A minibinder against a DUF1905 domain-containing protein

The starting design was an 86-residue minibinder with four helices, lying across both a strand-rich region and a helical region of its target, a DUF1905 domain-containing protein from Bacteroidota. All structures and binding outcomes described here were computed by a prediction model, and none was measured.

Target sequence: MKHSFKAKIYKVGINPCVKVPDAITAKLAVTKGYIPVKGTIQGYFFQQTLCPIKKEEFRLYVNGPMLKGGNIKVGQIANFLIEQDTLERNKNVPLPEAFKKKLEENNLLTEFEQLAPFRQKEICRYLGNLKTEEALAKNMDKMIRVLQGKDSSPLFRMQ

Starting binder sequence: SDDVEEIPSPELAIVIEAMVANGSLYAAFDAGADESELQVIFRVLLYKFRKLMRKKMNGEELSPKEKILARTYGKMGETLYIILGN

Computed backbone of the complex, before any changes:
């Protein structure tokens, strides 16, 4: 079920966002205090998670790609269309082809595939959000270096 | 070396609470956190994780909530370790 609303984009600190009308969020399913949504801002597609402000009030962050893609600025009123998002999209985040090739070249594909599934998805989503091939290459090289040195336990070891 | 609690900005603190409640980095990605902000998040998670581990090492039993928090901090921190190249 899709819900339409208009909202003025404002900042909380440096973070552009909008308040989602209570009448809309009351019709959405809350998961661990948050609401996964998908939709459009000014016709530009996004997938986001609504964050709580107060009891039953929710905020939608409007990141750089949404501002640029919607051709919209902080302080303006934007047109939103949102609906409940299933978490299945997050389970099927594709491995970027460039990263797969880098993993294969370094004999790390099996090691990457042995990471917990949620970690593979978070890494792939991070890489998929990068805007330039330069940023993608830089980040892939950093990740390869860490994966190559993974003989020792990370700083977050449970005892 | 010595643990020092880094105090994130109020805005980043809200993002961190969302991450912890959801058990994933997606709230930070959705908020548009840059590499510098992800580094702050990493250090905050590490401090919180180490605080719980010191409690456990001193012979205290973690509450059920604290056990969930420690696993959550650890899961997200390990992923950030890879992402950030730390």
């Amino acid at each position: 079920m899709k819900h339409s609303f208009k909202a003025k984009i404002y900042k909380v600190g440096i973070n552009p966002c909008v308040k989602v009308p209570d009448a809309i969020t009351a019709k959405l399913a809350v998961t661990k205090g948050y609401i996964p949504v998908k939709g459009t801002i000014q016709g530009y597609f996004f997938q986001q998670t609504l964050c709580p402000i107060k009891k039953e009030e929710f905020r939608l962050y409007v990141n750089g790609p949404m501002l640029k893609g919607g051709n919209i600025k902080v302080g303006q009123i934007a047109n939103f269309l949102i609906e409940q998002d299933t978490l299945e999209r997050n389970k099927n985040v594709p491995l970027p082809e460039a990263f797969k090739k880098k993993l294969e070249e370094n004999n790390l594909l099996t090691e990457f595939e042995q990471l917990a599934p949620f970690r593979q998805k978070e890494i792939c989503r991070y890489l998929g959000n990068l805007k330039t091939e330069e940023a993608l290459a830089k980040n892939m090289d950093k990740m390869i270096r860490v994966l190559q040195g993974k003989d020792s336990s990370p700083l977050f070891r449970m005892q | 070396s010595d643990d020092v609690e880094e105090i994130p900005s109020p805005e980043l603190a809200i993002v961190i609470e969302a991450m912890v409640a959801n058990g994933s980095l997606y709230a930070a990605f959705d908020a548009g956190a840059d590499e510098s902000e992800l580094q702050v998040i990493f250090r905050v998670l590490l401090y919180k994780f180490r605080k719980l581990m010191r409690k456990k090492m001193n012979g205290e039993e973690l509450s059920p909530k604290e056990k969930i928090l420690a696993r959550t901090y650890g899961k997200m921190g390990e992923t950030l370790y890879i992402i950030l190249g730390n």

The binder's first helix lay against target V12 and Y34. Its second bridged the two regions, with F29 against target E122, R125 and Y126, and D30 hydrogen bonding to target Q48 and T49 while forming a salt bridge with R125. The third reached the target's C-terminal stretch, and the fourth met target F118, R119 and M143. Each variant was made from the best design so far, called the incumbent, and compared with it. All edits refer to the binder.

The first variant, I14E/A21K/N22E, changed helix 1, where I14 had no lasting contact, A21 grazed target K32 and N22 grazed target Y34. It was predicted to be severely damaging, and the model could no longer place the binder reliably. Such light original contacts did not explain so large an effect.

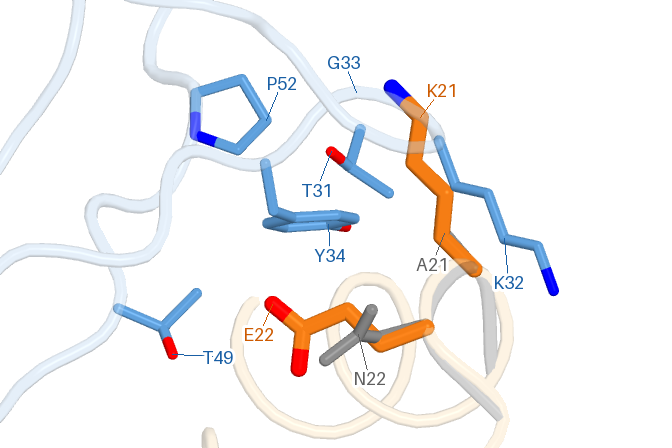
A21K and N22E overlaid on the earlier pose near target K32 and Y34, with old side chains gray, new ones orange and target residues blue. Only one of the repeated predictions is pictured each time, with dashes for its possible hydrogen bonds; a bond that most other predictions lack is treated as absent in the text.

In E37K/L38Q/L84I, the helix 3 residue L38 had rested against target Y126, while E37 and, in helix 4, L84 only brushed target I14 and K142, respectively. The result was a large predicted loss with no dependable placement. Polar glutamine may have been a poor partner for the tyrosine ring, though the charge reversal at 37 could also have mattered.

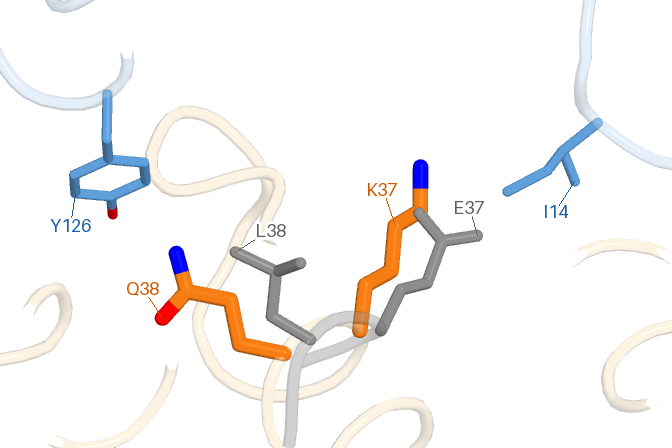
E37K and L38Q overlaid on the earlier pose beside target I14 and Y126.

F49Y/I82T/I83F altered hydrophobic contacts. F49 in helix 3 lay along target F156, R157 and M158; in helix 4, I82 met target I123 and M143, and I83 met target Y126 and M143. This was predicted to be very damaging, leaving the binding mode uncertain. A hydroxyl at 82 or a bulky ring at 83 could have upset the fit around target M143.

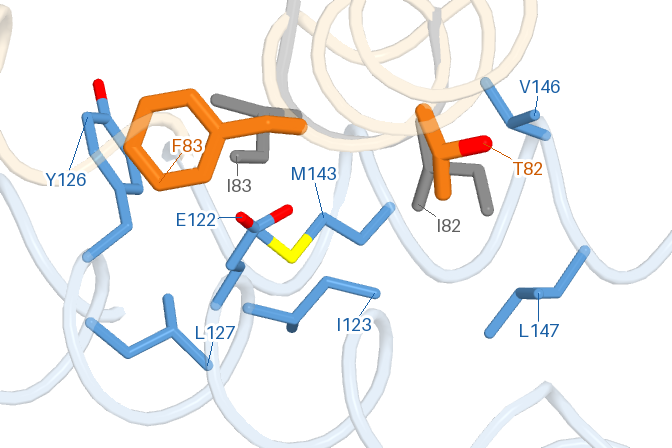
I82T and I83F overlaid on the earlier pose near target I123, Y126 and M143.

Next came E11K/F49M/Y73F. Besides F49, it replaced E11, which sat against target V12 and G13, and Y73 in helix 4, which skimmed target F156. A heavy loss was predicted, and no trustworthy complex emerged. The charge reversal at 11 was one suspect, although that glutamate had no salt bridge to lose.

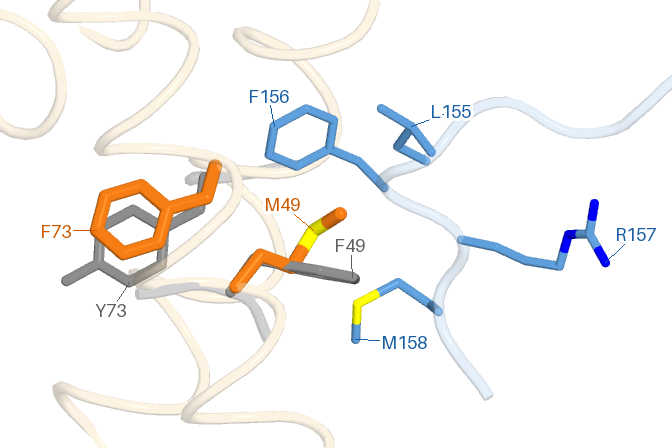
F49M and Y73F overlaid on the earlier pose near target F156 and M158.

In L25H/F42L/R71D, L25 in helix 2 had leaned on target E122 and shared a backbone hydrogen bond with it, F42 in helix 3 had touched target L155 and F156, and R71 had no regular partner. The variant was predicted to be strongly damaging, with its position unresolved. Histidine may have fitted less well than leucine against the aliphatic stem of the glutamate.

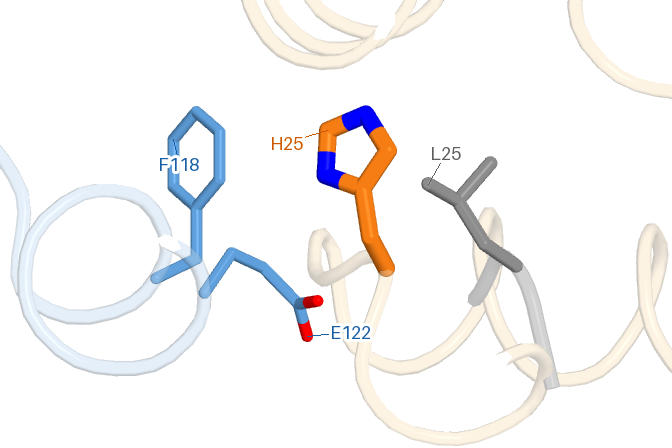
L25H beside target F118 and E122.

L45I/F49R/Y81V changed L45, which touched target F156, the neighbouring F49, and Y81 in helix 4, which touched target V146. This was predicted to be advantageous and became the incumbent. I45 had no persistent contact, R49 only grazed target L155 and M158, and V81 met target P154. Binder F42 also let go of target L155 and F156, while E78 gained L155. The target's tail seemed to have settled differently, which suggested that its original contacts with helix 3 were dispensable.

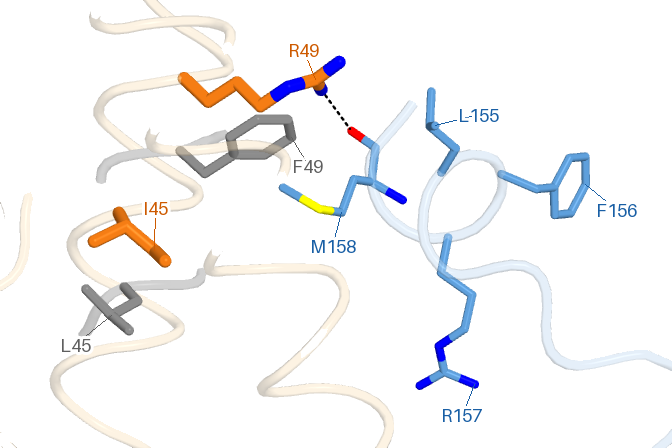
L45I and F49R near target L155, F156, R157 and M158.

E11I/F29Q removed the glutamate beside target V12 and the ring lying against target E122, R125 and Y126. The prediction was a large loss, without a credible docked arrangement. Glutamine probably could not replace the broad nonpolar face of phenylalanine against that target helix, though the edit at 11 may have contributed.

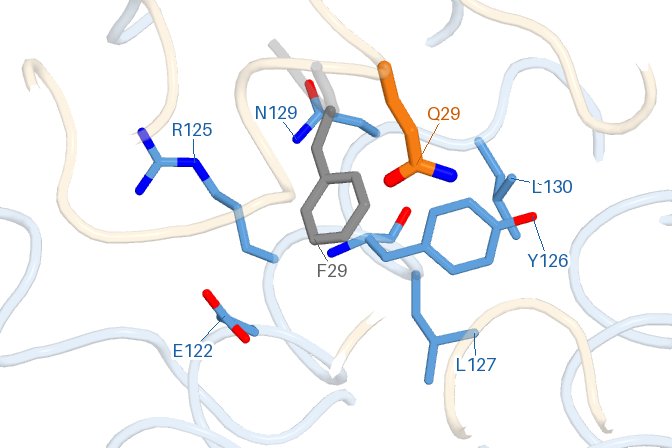
F29Q overlaid on the earlier pose among target E122, R125 and Y126.

A21D/N86R changed the alanine skirting target K32 and the terminal asparagine, which shared a backbone hydrogen bond with target R157. It was predicted to be severely damaging, and the binder found no reliable seat. Repulsion between the two arginines was a possible cause.

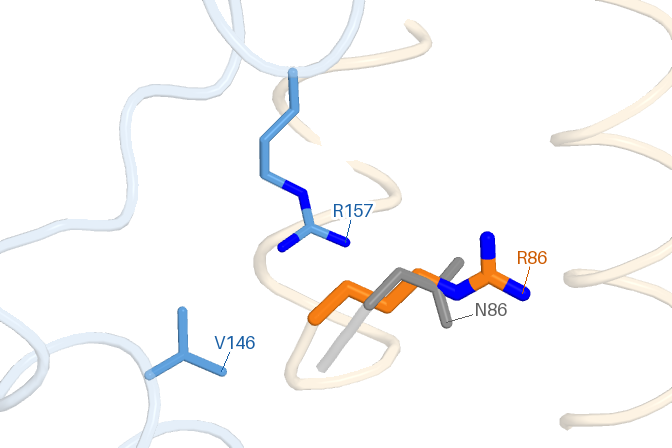
N86R overlaid on the earlier pose near target V146 and R157.

In I14K/A18Q/D30I, I14 now touched target P52, A18 sat against target Y34 with a backbone hydrogen bond, and D30 engaged target Q48 and R125. A major predicted loss followed, with the placement in doubt. Isoleucine cannot form the salt bridge to R125, and the polar substitutions in helix 1 may have suited their proline and tyrosine neighbours poorly.

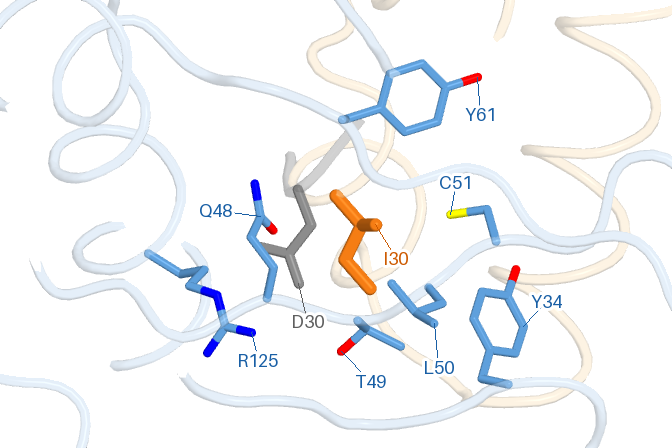
D30I overlaid on the earlier pose near target Q48, T49 and R125.

A21K/V81Y revisited the light contact with target K32 and the valine against target P154. The pair was predicted to be tolerated, with essentially no change, so the incumbent stayed. K21 just reached target K32 and G33, and Y81 spread over target V146, S153 and P154, but binder E35 lost a salt bridge to target K138. Gains and losses may have cancelled. The result also made I14E and N22E the likelier culprits in the first variant, although the background differed.

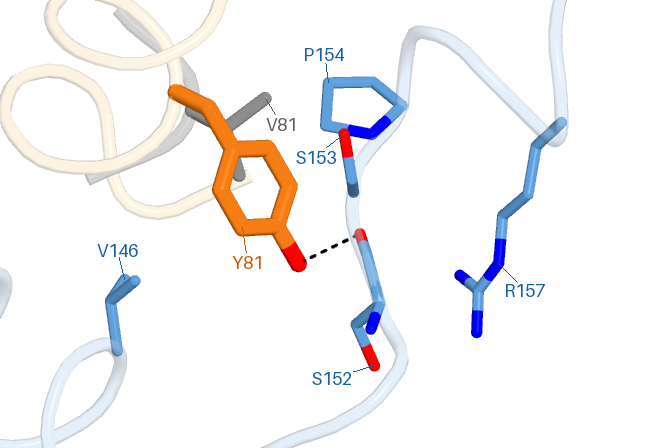
V81Y beside target V146, S153 and P154.

Y26H/G32L/E78A replaced Y26, which lay against target N90, K121, E122 and R125; the loop residue G32, which brushed target N15 and K131; and E78, which formed a salt bridge with target R119 and touched P154 and L155. The combination was predicted to be highly damaging, and the complex became ill defined. Losing the salt bridge, or the flexibility of glycine at the end of helix 2, could have accounted for it.

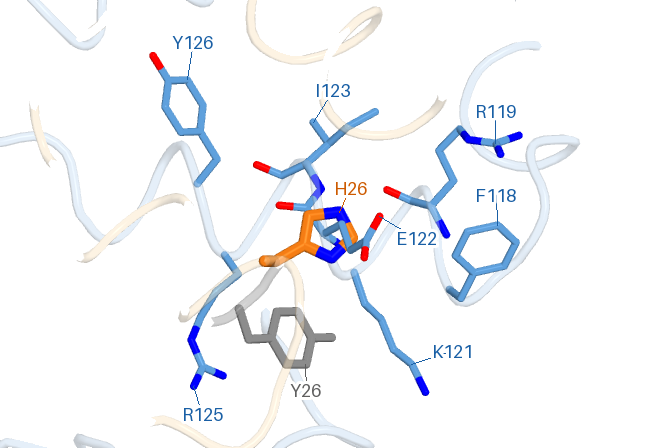
Y26H overlaid on the earlier pose near target K121, E122 and R125.

I14V/Y26D/G85M changed the same tyrosine, the isoleucine against target P52, and G85, which lightly touched target K142 and V146. It brought a predicted gain and took over as incumbent. D26 formed salt bridges with target K121 and R125, V14 nestled against target C51 and P52, and M85 lay on target K142 and V146, with a backbone hydrogen bond to K142. Binder E35 lost its salt bridges. An acid between two basic side chains was an appealing explanation, but all three edits made new contacts and none was tested alone.

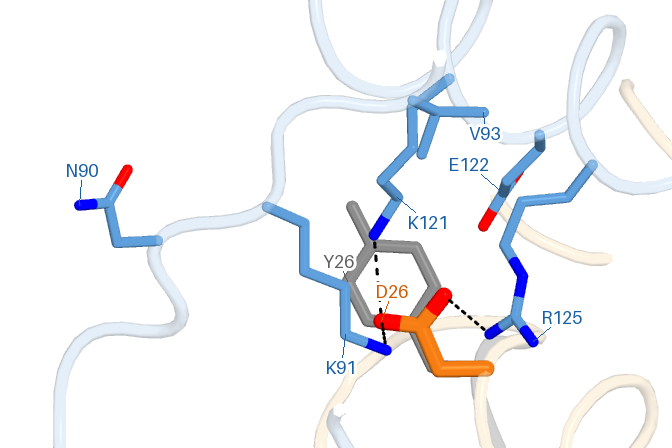
Y26D beside target K121 and R125.

In A18Q/L46K/V81Y, the outgoing residues touched target Y34, M158 and L155, respectively. The variant was predicted to be damaging, though less drastically than the earlier losses. The binder shifted: Q18 hydrogen bonded to the backbone of target T49, K46 and Y81 had no lasting contacts, and binder E11 left target V12. The new hydrogen bond apparently did not make up for the lost packing.

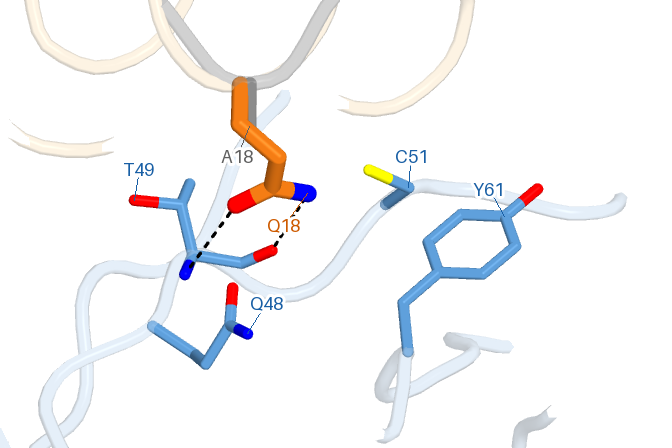
A18Q near target Q48, T49 and Y61, with the old binder overlaid on the new pose.

L46N/G77F/T79R altered the leucine against target M158 and two helix 4 residues: G77, which grazed M158, and T79, which touched and hydrogen bonded to target E122. The model predicted a large loss and could not settle on a binding mode. Arginine might have paired with E122, but it also brought bulk and positive charge near target R119, while phenylalanine needed far more room than glycine.

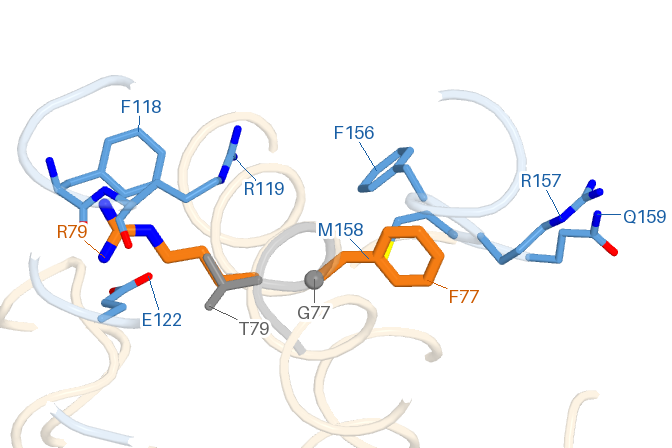
G77F and T79R overlaid on the earlier pose near target R119, E122 and M158.

E11R/D34G/I82V changed the residues against target V12 and M143, along with the loop residue D34, which skimmed target I14. This was predicted to be very damaging, with no secure placement. Valine may have been too short to fill the space by M143, but removing two acids and adding an arginine also made the binder more positive against a target rich in basic residues.

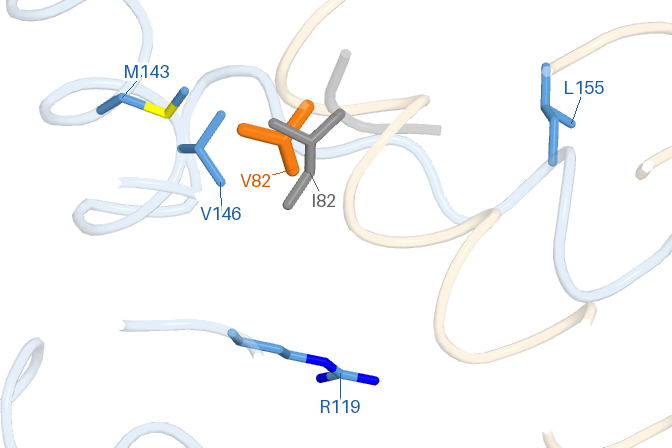
I82V near target M143, V146 and L155.

L25R/D30N/G32H centred on helix 2. L25 lay against target E122, D30 bonded to target Q48, T49 and R125, and G32 brushed target N15 and N63. Here the predicted loss was severe and the docking unreliable. Asparagine keeps the shape of aspartate but lacks its charge, so the missing salt bridge was a plausible cause, as was crowding at 25 or 32.

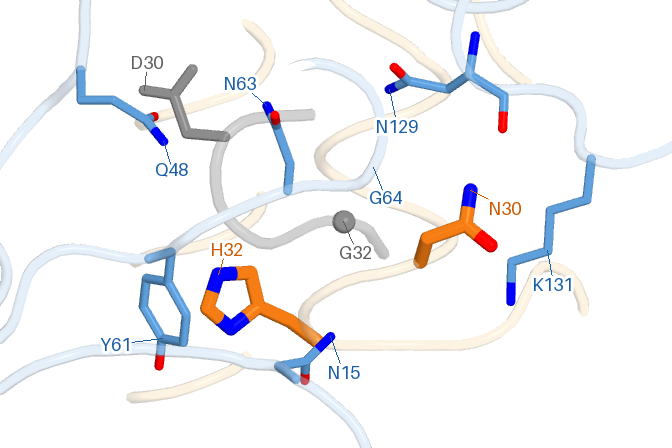
D30N and G32H overlaid on the earlier pose near target N15, Q48 and N63.

A31P/I82W replaced A31, which touched target Y61 and shared a backbone hydrogen bond with target N15, and the isoleucine against target M143. The pair was predicted to be strongly damaging, leaving no convincing complex. Proline may have distorted the end of helix 2, and tryptophan may have been too large for the space at 82.

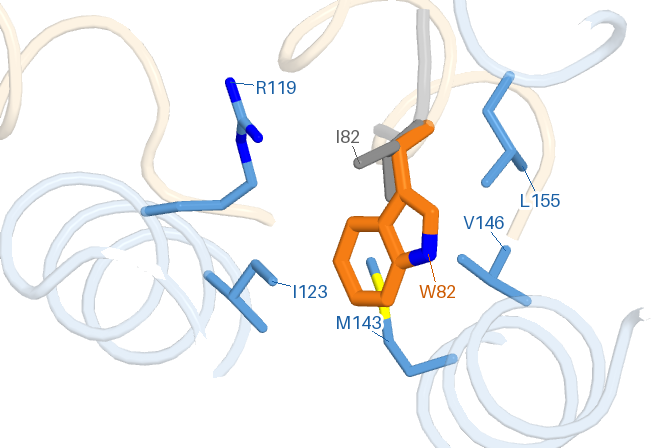
I82W overlaid on the earlier pose near target I123, M143 and L155.

A18L/R49F enlarged the alanine against target Y34 and restored phenylalanine in place of an arginine that scarcely reached target M158. It was predicted to be advantageous and became the incumbent. L18 spanned target Y34 and T49, while F49 had no steady partner. Backbone hydrogen bonds appeared between binder D30 and target N63 and between binder G32 and target N15, though that between D30 and target T49 was lost. The contacts pointed to leucine filling space beside Y34, without excluding an indirect effect of F49.

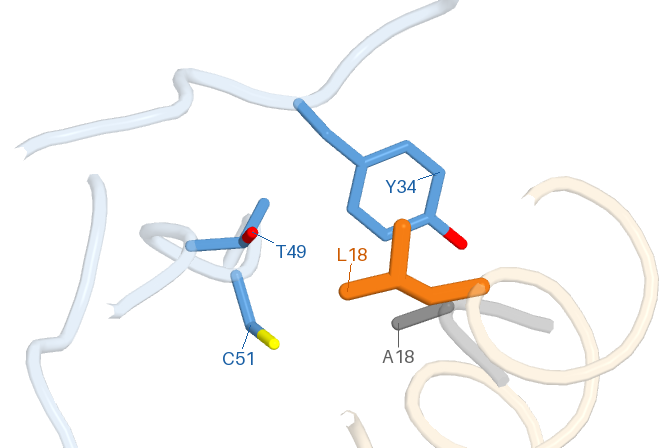
A18L beside target Y34, T49 and C51.

This last incumbent was the best design overall, with a large predicted gain over the start and a confidently modelled interface. It carried I14V/A18L/Y26D/L45I/Y81V/G85M, position 49 having returned to its original residue.

Final binder sequence: SDDVEEIPSPELAVVIELMVANGSLDAAFDAGADESELQVIFRVILYKFRKLMRKKMNGEELSPKEKILARTYGKMGETLVIILMN

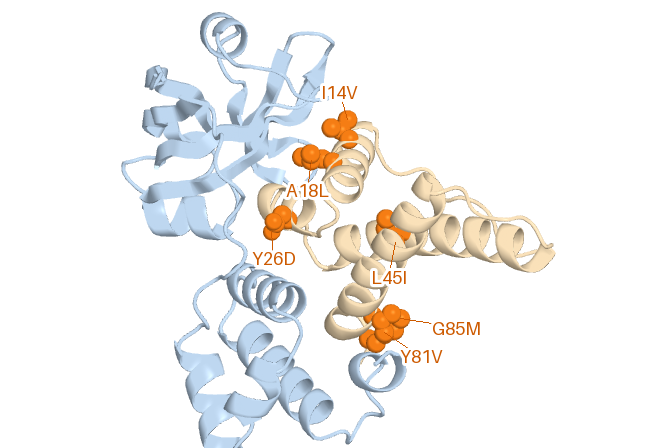
The final complex, with the target pale blue, the binder pale orange and side chains that differ from the start shown as orange spheres.

Because edits always came in groups, what the predictions favor at any one position remains an inference. They favor a binder with acids facing the target's basic residues: D26 toward target K121 and R125, D30 toward target R89 and R125, and E78 toward target R119. They also favor well-fitted nonpolar side chains: V14 and L18 around target Y34, T49, C51 and P52; L25 against target E122; F29, L38 and I83 around target Y126; and I82 against target M143. Small residues at 31 and 32 let the backbone approach target N15, and T79 supplies hydrogen bonds to target R119 and E122. Positions 21, 45, 49 and 81 appear more forgiving, and the contacts of helix 3 with the target's tail seem unnecessary.

The predictions argue against charge at 14, glutamine at 18, polar replacements at 29, 38 or 46, losing the acid at 30 or 78, and bulk at 32. Every variant that replaced E11, L25 or I82 also suffered a large predicted loss, so those are best kept, even though the contacts do not explain why position 11 should need glutamate.